Researcher: The target is a DsrE family protein from Weissella soli: MDVIFHIDETIKWPTVLSNLKHMNEWYKQTGTTGTIELLINGEAVEQAMKASDVNFTEMIDRNIKIAVCQNSLDQRQIAKEDLKDAVSLVVPSGVVELAIKQQQGYSYIKP
The starting nanobody is: DVQLVESGGGLVQPGGSLRLSCAASESIFGIDFLAWYRQGPGEQRELVAVIFRSGVIAYADSVKGRFTISRDNAKNMVYLLMSNLRPEDTAVYYCNRGEDAPWGQGTQVTVSS

Structure prediction before any mutation:
């Protein structure tokens, strides 16, 4: 089972972090395999920066893929080099990534 | 685990103000974010304000411009200043460091004409 979580608002980080944790626990408990991806776009890309105090360590330990929207970075003048090491990839467009993954059968979850 | 105790709730008229306090049992310095949540009658708990360790702040749309979150690291306190209160703000308010951490008793805010 492949899932893509979506965050684009800073206020949603506490909820998204909790939901990712619970989804990963459910995969482990049920023996479910597949990809858990978090797509970050909009203002939420600010928390993907090295300078941000939002902690991505648990997501790395749970093998969650973290994708960041390049357009959102450009709009905020954030360089790729300033992103946390935990960021797995930078995609050209967040909305296109969401469409592609849903076309590939990913379940879309926006908390 | 850090224990968080809410206080400062009460009965207030529409348009009134209250300041909620959240006292931590130990240092909040290492906590990535602290947040205020509320739960109205028969409703799910919702996040209304968050303050990150860096000082970045965000609010739910329903409270923007009316609520102000702040923290005092020296006193291990988090505050929620609520102004221009509406009946829809009636809820039990909780302070927490995330939805997976233990919840306190909360503090009741009742906005009634």
């Amino acid at each position: 089972m492949d899932v893509i979580f979506h965050i684009d608002e800073t206020i949603k980080w506490p909820t998204v972090l909790s939901n990712l944790k619970h989804m990963n626990e459910w995969y482990k408990q049920t023996g479910t395999t597949g990809t858990i991806e978090l797509l970050i776009n909009g203002e939420a890309v600010e928390q993907a920066m090295k300078a941000s105090d939002v902690n991505f360590t648990e997501m790395i330990d749970r093998n969650i893929k973290i994708a960041v929207c390049q357009n959102s970075l450009d709009q905020r003048q954030i360089a790729k080099e300033d992103l946390k090491d935990a960021v797995s990839l930078v995609v050209p467009s967040g909305v296109v990534e969401l469409a592609i993954k849903q076309q590939q059968g990913y379940s879309y979850i926006k908390p | 685990d850090v224990q968080l105790v809410e206080s400062g709730g009460g009965l207030v008229q529409p348009g009134g103000s209250l300041r909620l306090s959240c006292a931590a049992s130990e240092s909040i310095f290492g906590i990535d974010f602290l947040a205020w949540y509320r739960q109205g009658p028969g409703e799910q708990r919702e996040l209304v304000a968050v303050i990150f360790r860096s000082g970045v702040i965000a609010y739910a749309d329903s409270v923007k411009g009316r609520f102000t979150i702040s923290r005092d690291n020296a006193k291990n306190m988090v505050y929620l200043l609520m102004s221009n209160l509406r009946p829809e703000d009636t809820a039990v308010y909780y302070c927490n460091r995330g939805e997976d951490a233990p919840w306190g008793q909360g503090t009741q805010v009742t906005v009634s004409s």

Modeller: Every structure and binding effect discussed here is computed, not measured.

Researcher: Numbering each chain sequentially, what happens with F to Y at position 33 in CDR1 and A to F at position 58 in CDR2?

Modeller: F33 rests on the target's P14, and A58 on its T10 and I11. The variant ranks far lower, with no reliable binding pose. Added bulk may crowd this helical patch, though neither mutation can be blamed alone.

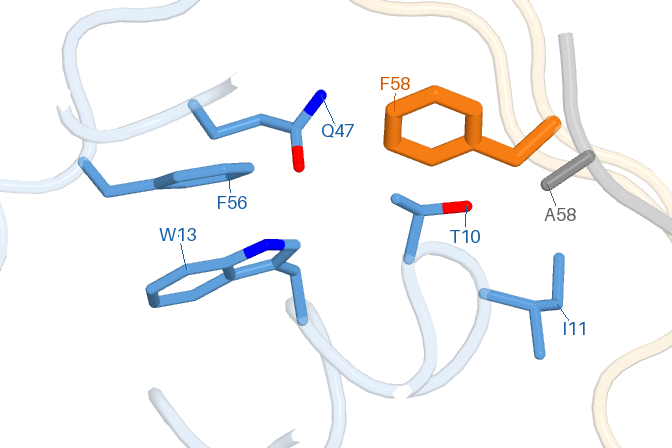
A to F at position 58 near target T10 and I11, with the old side chain gray, the new one orange and target residues blue. The close-ups each come from a single predicted structure, whose polar contacts are dashed; the text counts only contacts that most of the models share.

Researcher: What about S to D at position 54 and A to V at position 58, both in CDR2?

Modeller: The S54 backbone hydrogen-bonds to the target's D53, while A58 lies against its T10 and I11. The pair is predicted to be very damaging and leaves the pose uncertain. The new aspartate may repel the target's D53, and branched valine may fit poorly.

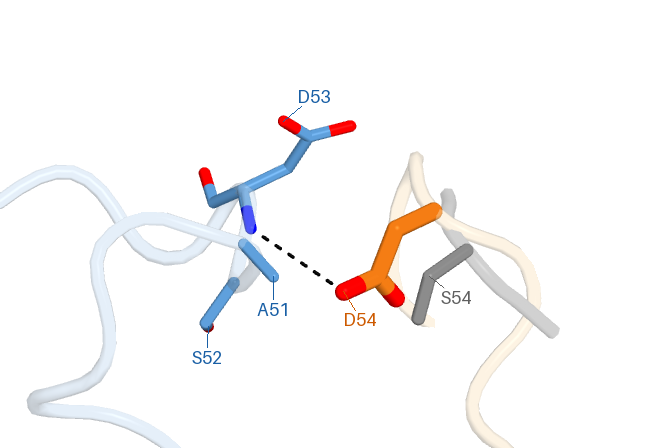
S to D at position 54, beside target S52 and D53.

Researcher: Suppose we combine A to K at position 58, Y to K at position 59 and D to H at position 100.

Modeller: Besides the A58 packing, Y59 grazes the target's I11. D100, in CDR3, hydrogen-bonds to the target's S18 and H22 and forms a salt bridge with its K21. This variant is predicted to bind more weakly. K58 keeps the packing and adds a salt bridge to the target's E43, so a long side chain can fit there. H100 only packs on the target's S18 and H22, and the lost polar bonds probably outweigh the gains.

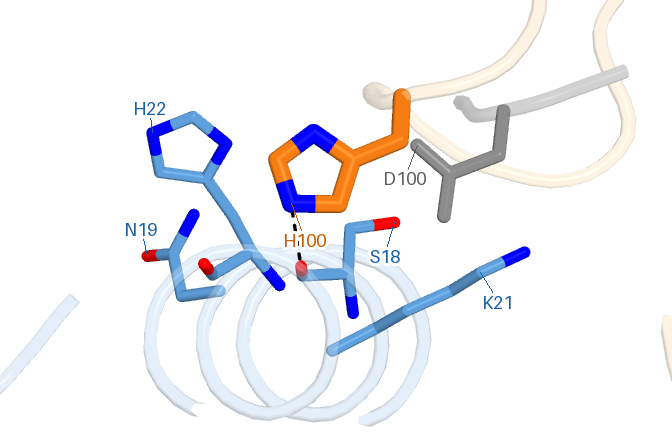
D to H at position 100, facing target S18, K21 and H22.

Researcher: How do V to S at position 56 and D to Y at position 100 fare?

Modeller: V56, in CDR2, only brushes the target's T10 and Q47, whereas D100 holds that polar network. The variant ranks much lower, without a dependable pose. Tyrosine cannot supply the salt bridge, which is a plausible cause.

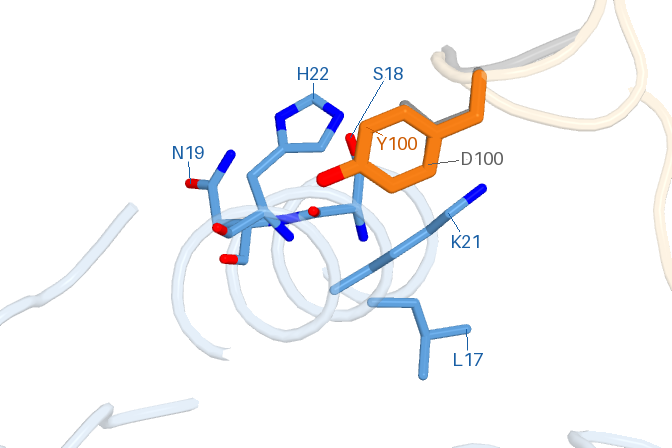
D to Y at position 100, overlaid on the parent sequence's pose near target S18, K21 and H22.

Researcher: Take D to N at position 32, F to T at position 52 and R to N at position 53.

Modeller: D32, in CDR1, lightly touches the target's D53 and N55. In CDR2, F52 packs against the target's T10 and V54, and R53 against its D53. Predicted binding is far weaker, and no clear pose emerges. Losing the aromatic ring may leave a gap, but the mutations cannot be separated.

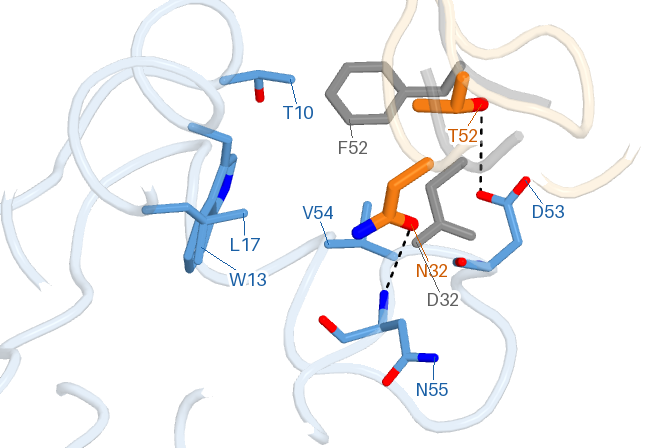
D to N at position 32 and F to T at position 52, near target T10, V54 and N55.

Researcher: And D to Y at position 32 with F to L at position 33?

Modeller: D32 sits at the edge of the target's D53 and N55, and F33 covers its P14. These mutations rank far lower, with the placement unresolved. Aromatic rings stack well on proline, so leucine may be a poor substitute.

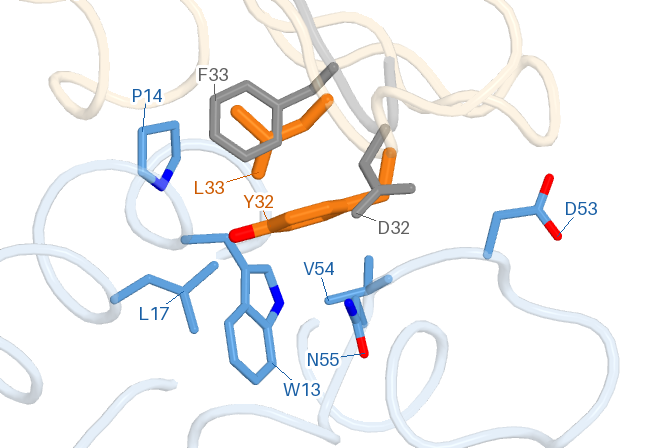
D to Y at position 32 and F to L at position 33, near target P14 and N55.

Researcher: What comes of S to G at position 54 and V to R at position 56?

Modeller: S54 binds the target's D53 through its backbone, and V56 hardly reaches its T10 and Q47. The variant is predicted to bind more tightly and becomes the parent sequence. G54 keeps the backbone bond, which needs no side chain. R56 packs on the target's T10 and forms a salt bridge with its E46, so longer reach and complementary charge probably help, although glycine may contribute.

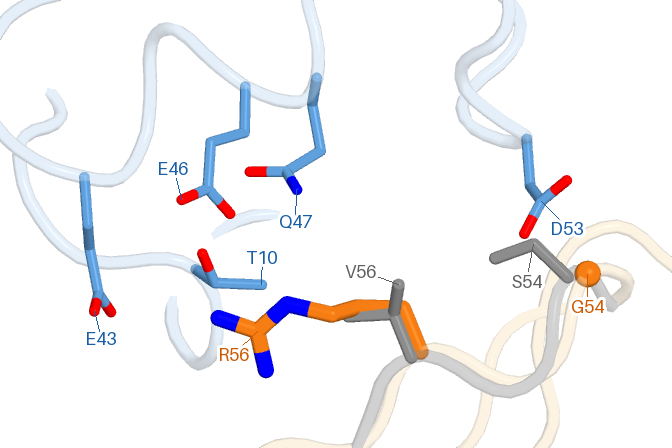
V to R at position 56 and S to G at position 54, near target T10, E46 and D53.

Researcher: From there, consider F to W at position 33 and R to V at position 56.

Modeller: F33 contacts the target's P14, and R56 its T10 and E46. This combination ranks lower than the parent sequence. W33 still covers the proline, but V56 loses the salt bridge, and the binder's E99 lets go of the target's T15. Those losses may explain the drop.

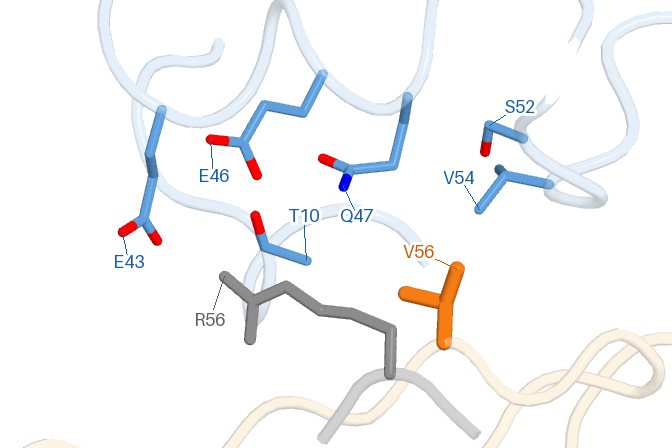
R to V at position 56, near target T10, E46 and Q47.

Researcher: What about D to E at position 32, Y to A at position 59 and E to I at position 99?

Modeller: D32 and Y59 make only glancing contacts, while E99, in CDR3, hydrogen-bonds to the target's T15. Together they are predicted to be damaging. E32 gains a hydrogen bond to the backbone of the target's N55. However, I99 only packs on the target's S18, and D100 loses its bond to that serine. Weakening the polar CDR3 contacts probably costs more than E32 returns.

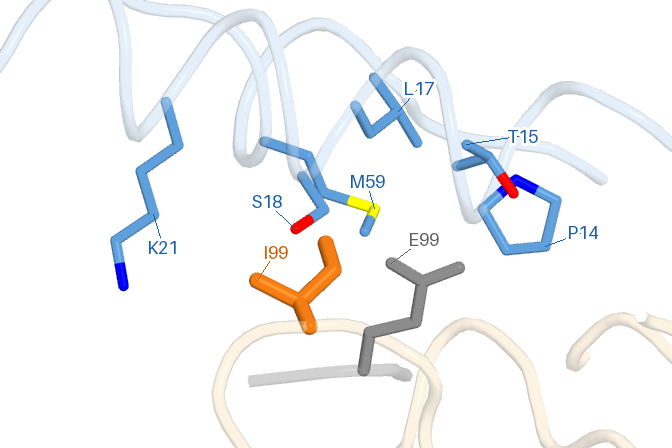
E to I at position 99, near target T15 and S18.

Researcher: Suppose we make F to K at position 52, R to Y at position 53 and Y to V at position 59.

Modeller: In this parent sequence, F52 packs on the target's T10, W13 and V54. R53 meets the target's D53, and Y59 skims its I11. The variant falls far lower in the ranking and has no trustworthy pose. Lysine would bring charge into a largely nonpolar patch, a likely penalty.

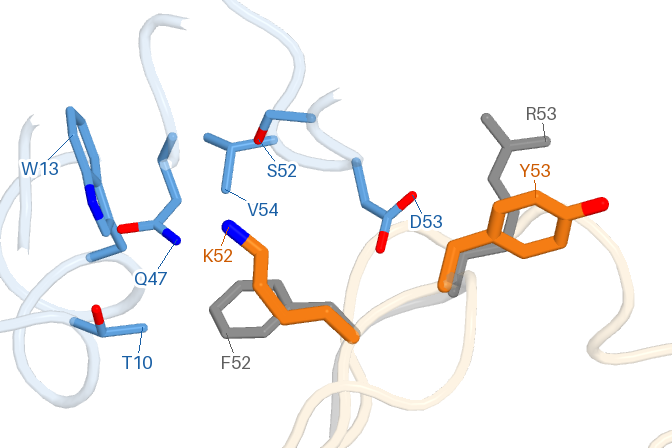
F to K at position 52 and R to Y at position 53, overlaid on the parent sequence's pose near target W13, D53 and V54.

Researcher: How about F to L at position 33, R to E at position 53 and D to H at position 100?

Modeller: F33 lies on the target's P14, R53 on its D53, and D100 bonds to its S18, K21 and H22. Much weaker binding is predicted, with no settled pose. Glutamate may repel the target's aspartate, while histidine removes the charge that pairs with its lysine.

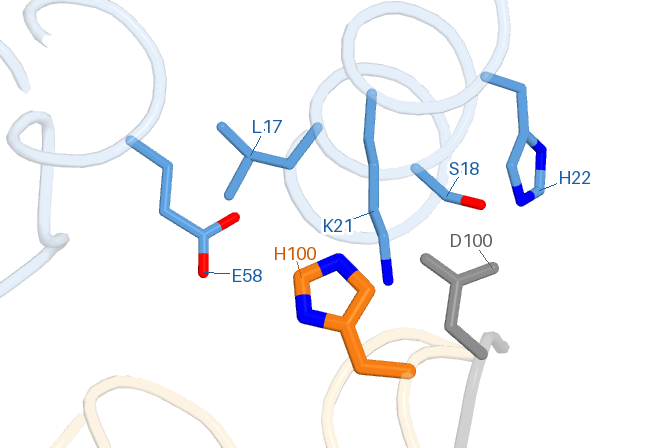
D to H at position 100, near target S18, K21 and H22.

Researcher: And F to L at position 33 with A to S at position 58?

Modeller: These residues cover the target's P14 and its T10 and I11, respectively. The variant ranks far lower, again lacking a reliable pose. Leucine at 33 recurs in such variants, which suggests the ring matters, though serine may also be unwelcome against isoleucine.

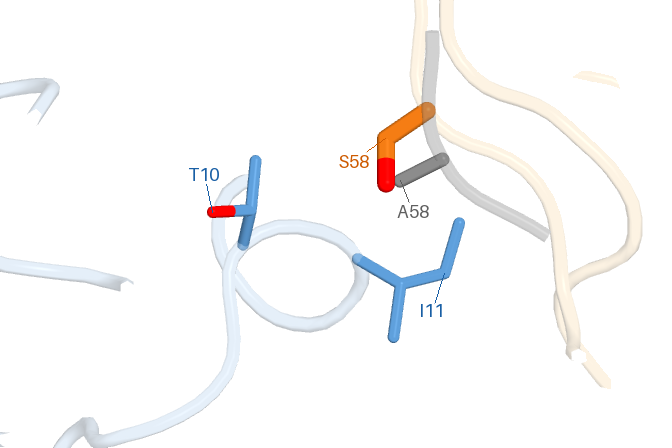
A to S at position 58, beside target T10 and I11.

Researcher: What happens with F to G at position 33 and Y to F at position 59?

Modeller: F33 packs on the target's P14, while Y59 scarcely meets its I11. The predicted damage is large, and the pose is uncertain. Glycine removes the proline's packing partner and may loosen CDR1, making it the likelier cause.

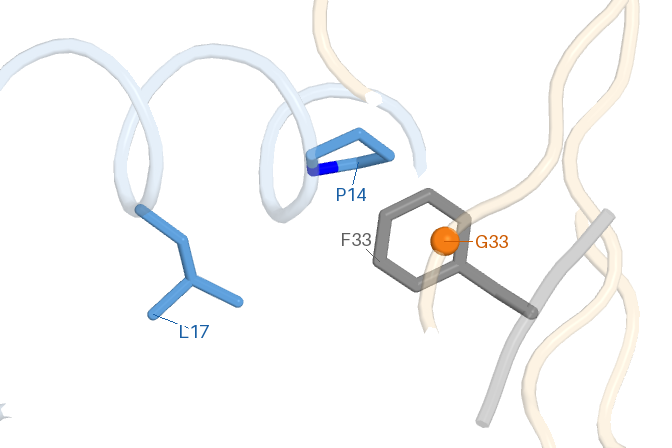
F to G at position 33, near target P14 and L17.

Researcher: Take R to L at position 53, R to Y at position 56 and Y to F at position 59.

Modeller: R53 touches the target's D53, R56 its T10 and E46, and Y59 just reaches its I11. This variant is predicted to bind far more weakly. Y56 packs on the target's T10, Q47 and V54 and hydrogen-bonds to Q47, but L53 makes no lasting contact. The salt bridges from binder positions 56 and 100 both disappear, which may outweigh the new packing.

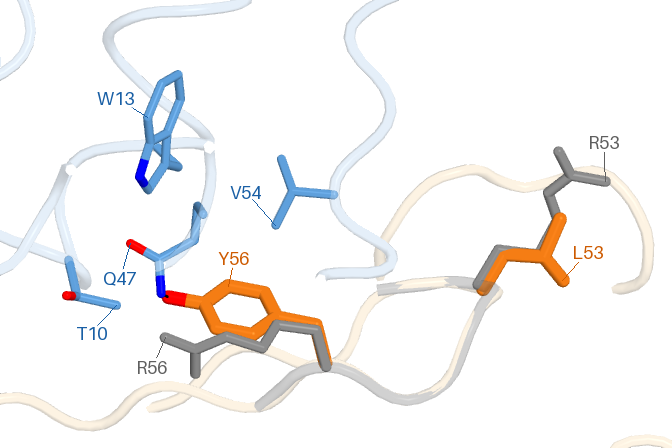
R to Y at position 56 and R to L at position 53, with the parent sequence overlaid on the variant's pose near target T10, Q47 and V54.

Researcher: What of G to K at position 54, R to L at position 56 and Y to H at position 59?

Modeller: The G54 backbone bonds to the target's D53, R56 pairs with its E46, and Y59 brushes its I11. The combination is predicted to be advantageous and becomes the parent sequence. The backbones of binder K54, G55 and L56 now all hydrogen-bond to the target's D53. K54 and L56 also pack on that aspartate, L56 touches the target's Q47, and H59 stays peripheral. This closer grip seems to more than repay the lost salt bridge, though no single mutation can take the credit.

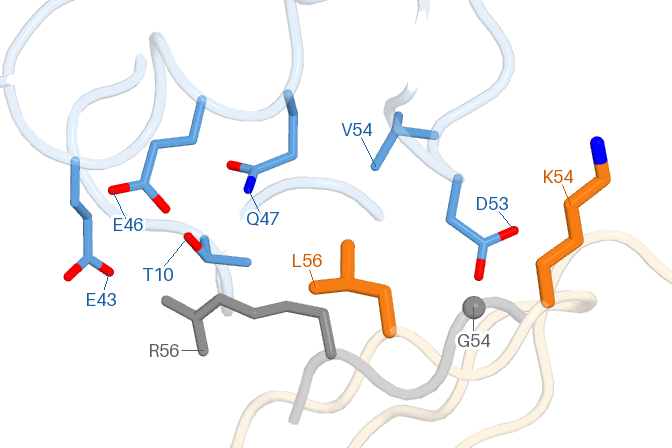
R to L at position 56 and G to K at position 54, near target Q47 and D53.

Researcher: And D to S at position 32, L to I at position 56 and D to Y at position 100?

Modeller: D32 now hydrogen-bonds to the target's N55, L56 lies against its Q47 and D53, and D100 retains its polar network. The variant ranks far lower, with no convincing pose. Losing both aspartates probably costs polar bonds, and isoleucine's branching may disturb CDR2.

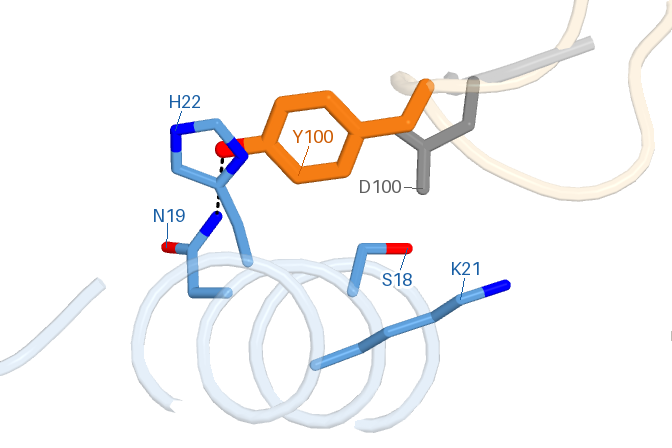
D to Y at position 100, facing target S18, K21 and H22.

Researcher: Which design comes out best?

Modeller: The one carrying K54, L56 and H59, which ranks far higher than the start and has a confidently predicted interface: DVQLVESGGGLVQPGGSLRLSCAASESIFGIDFLAWYRQGPGEQRELVAVIFRKGLIAHADSVKGRFTISRDNAKNMVYLLMSNLRPEDTAVYYCNRGEDAPWGQGTQVTVSS

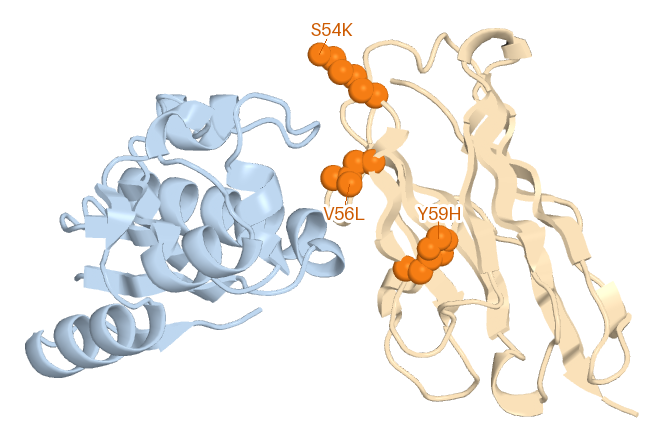
The final complex, with the target pale blue, the binder pale orange and side chains that differ from the start as orange spheres.

Researcher: What does this target want from a binder?

Modeller: The predictions favor nonpolar cover for the target's T10, I11 and P14, supplied by binder F33, L47, V50, F52 and A58. They also favor a CDR2 backbone wrapped around the target's D53, with lysine at 54, leucine at 56 and arginine retained at 53. In CDR3, they favor acidic side chains: E99 for the target's T15, and D100 for its S18, K21 and H22. Binder D32 adds a bond to the target's N55.

They disfavor removing the rings at 33 and 52, placing acids at 53 or 54, and replacing the CDR3 acids. Every variant carried several mutations, so these preferences for individual positions remain inferences.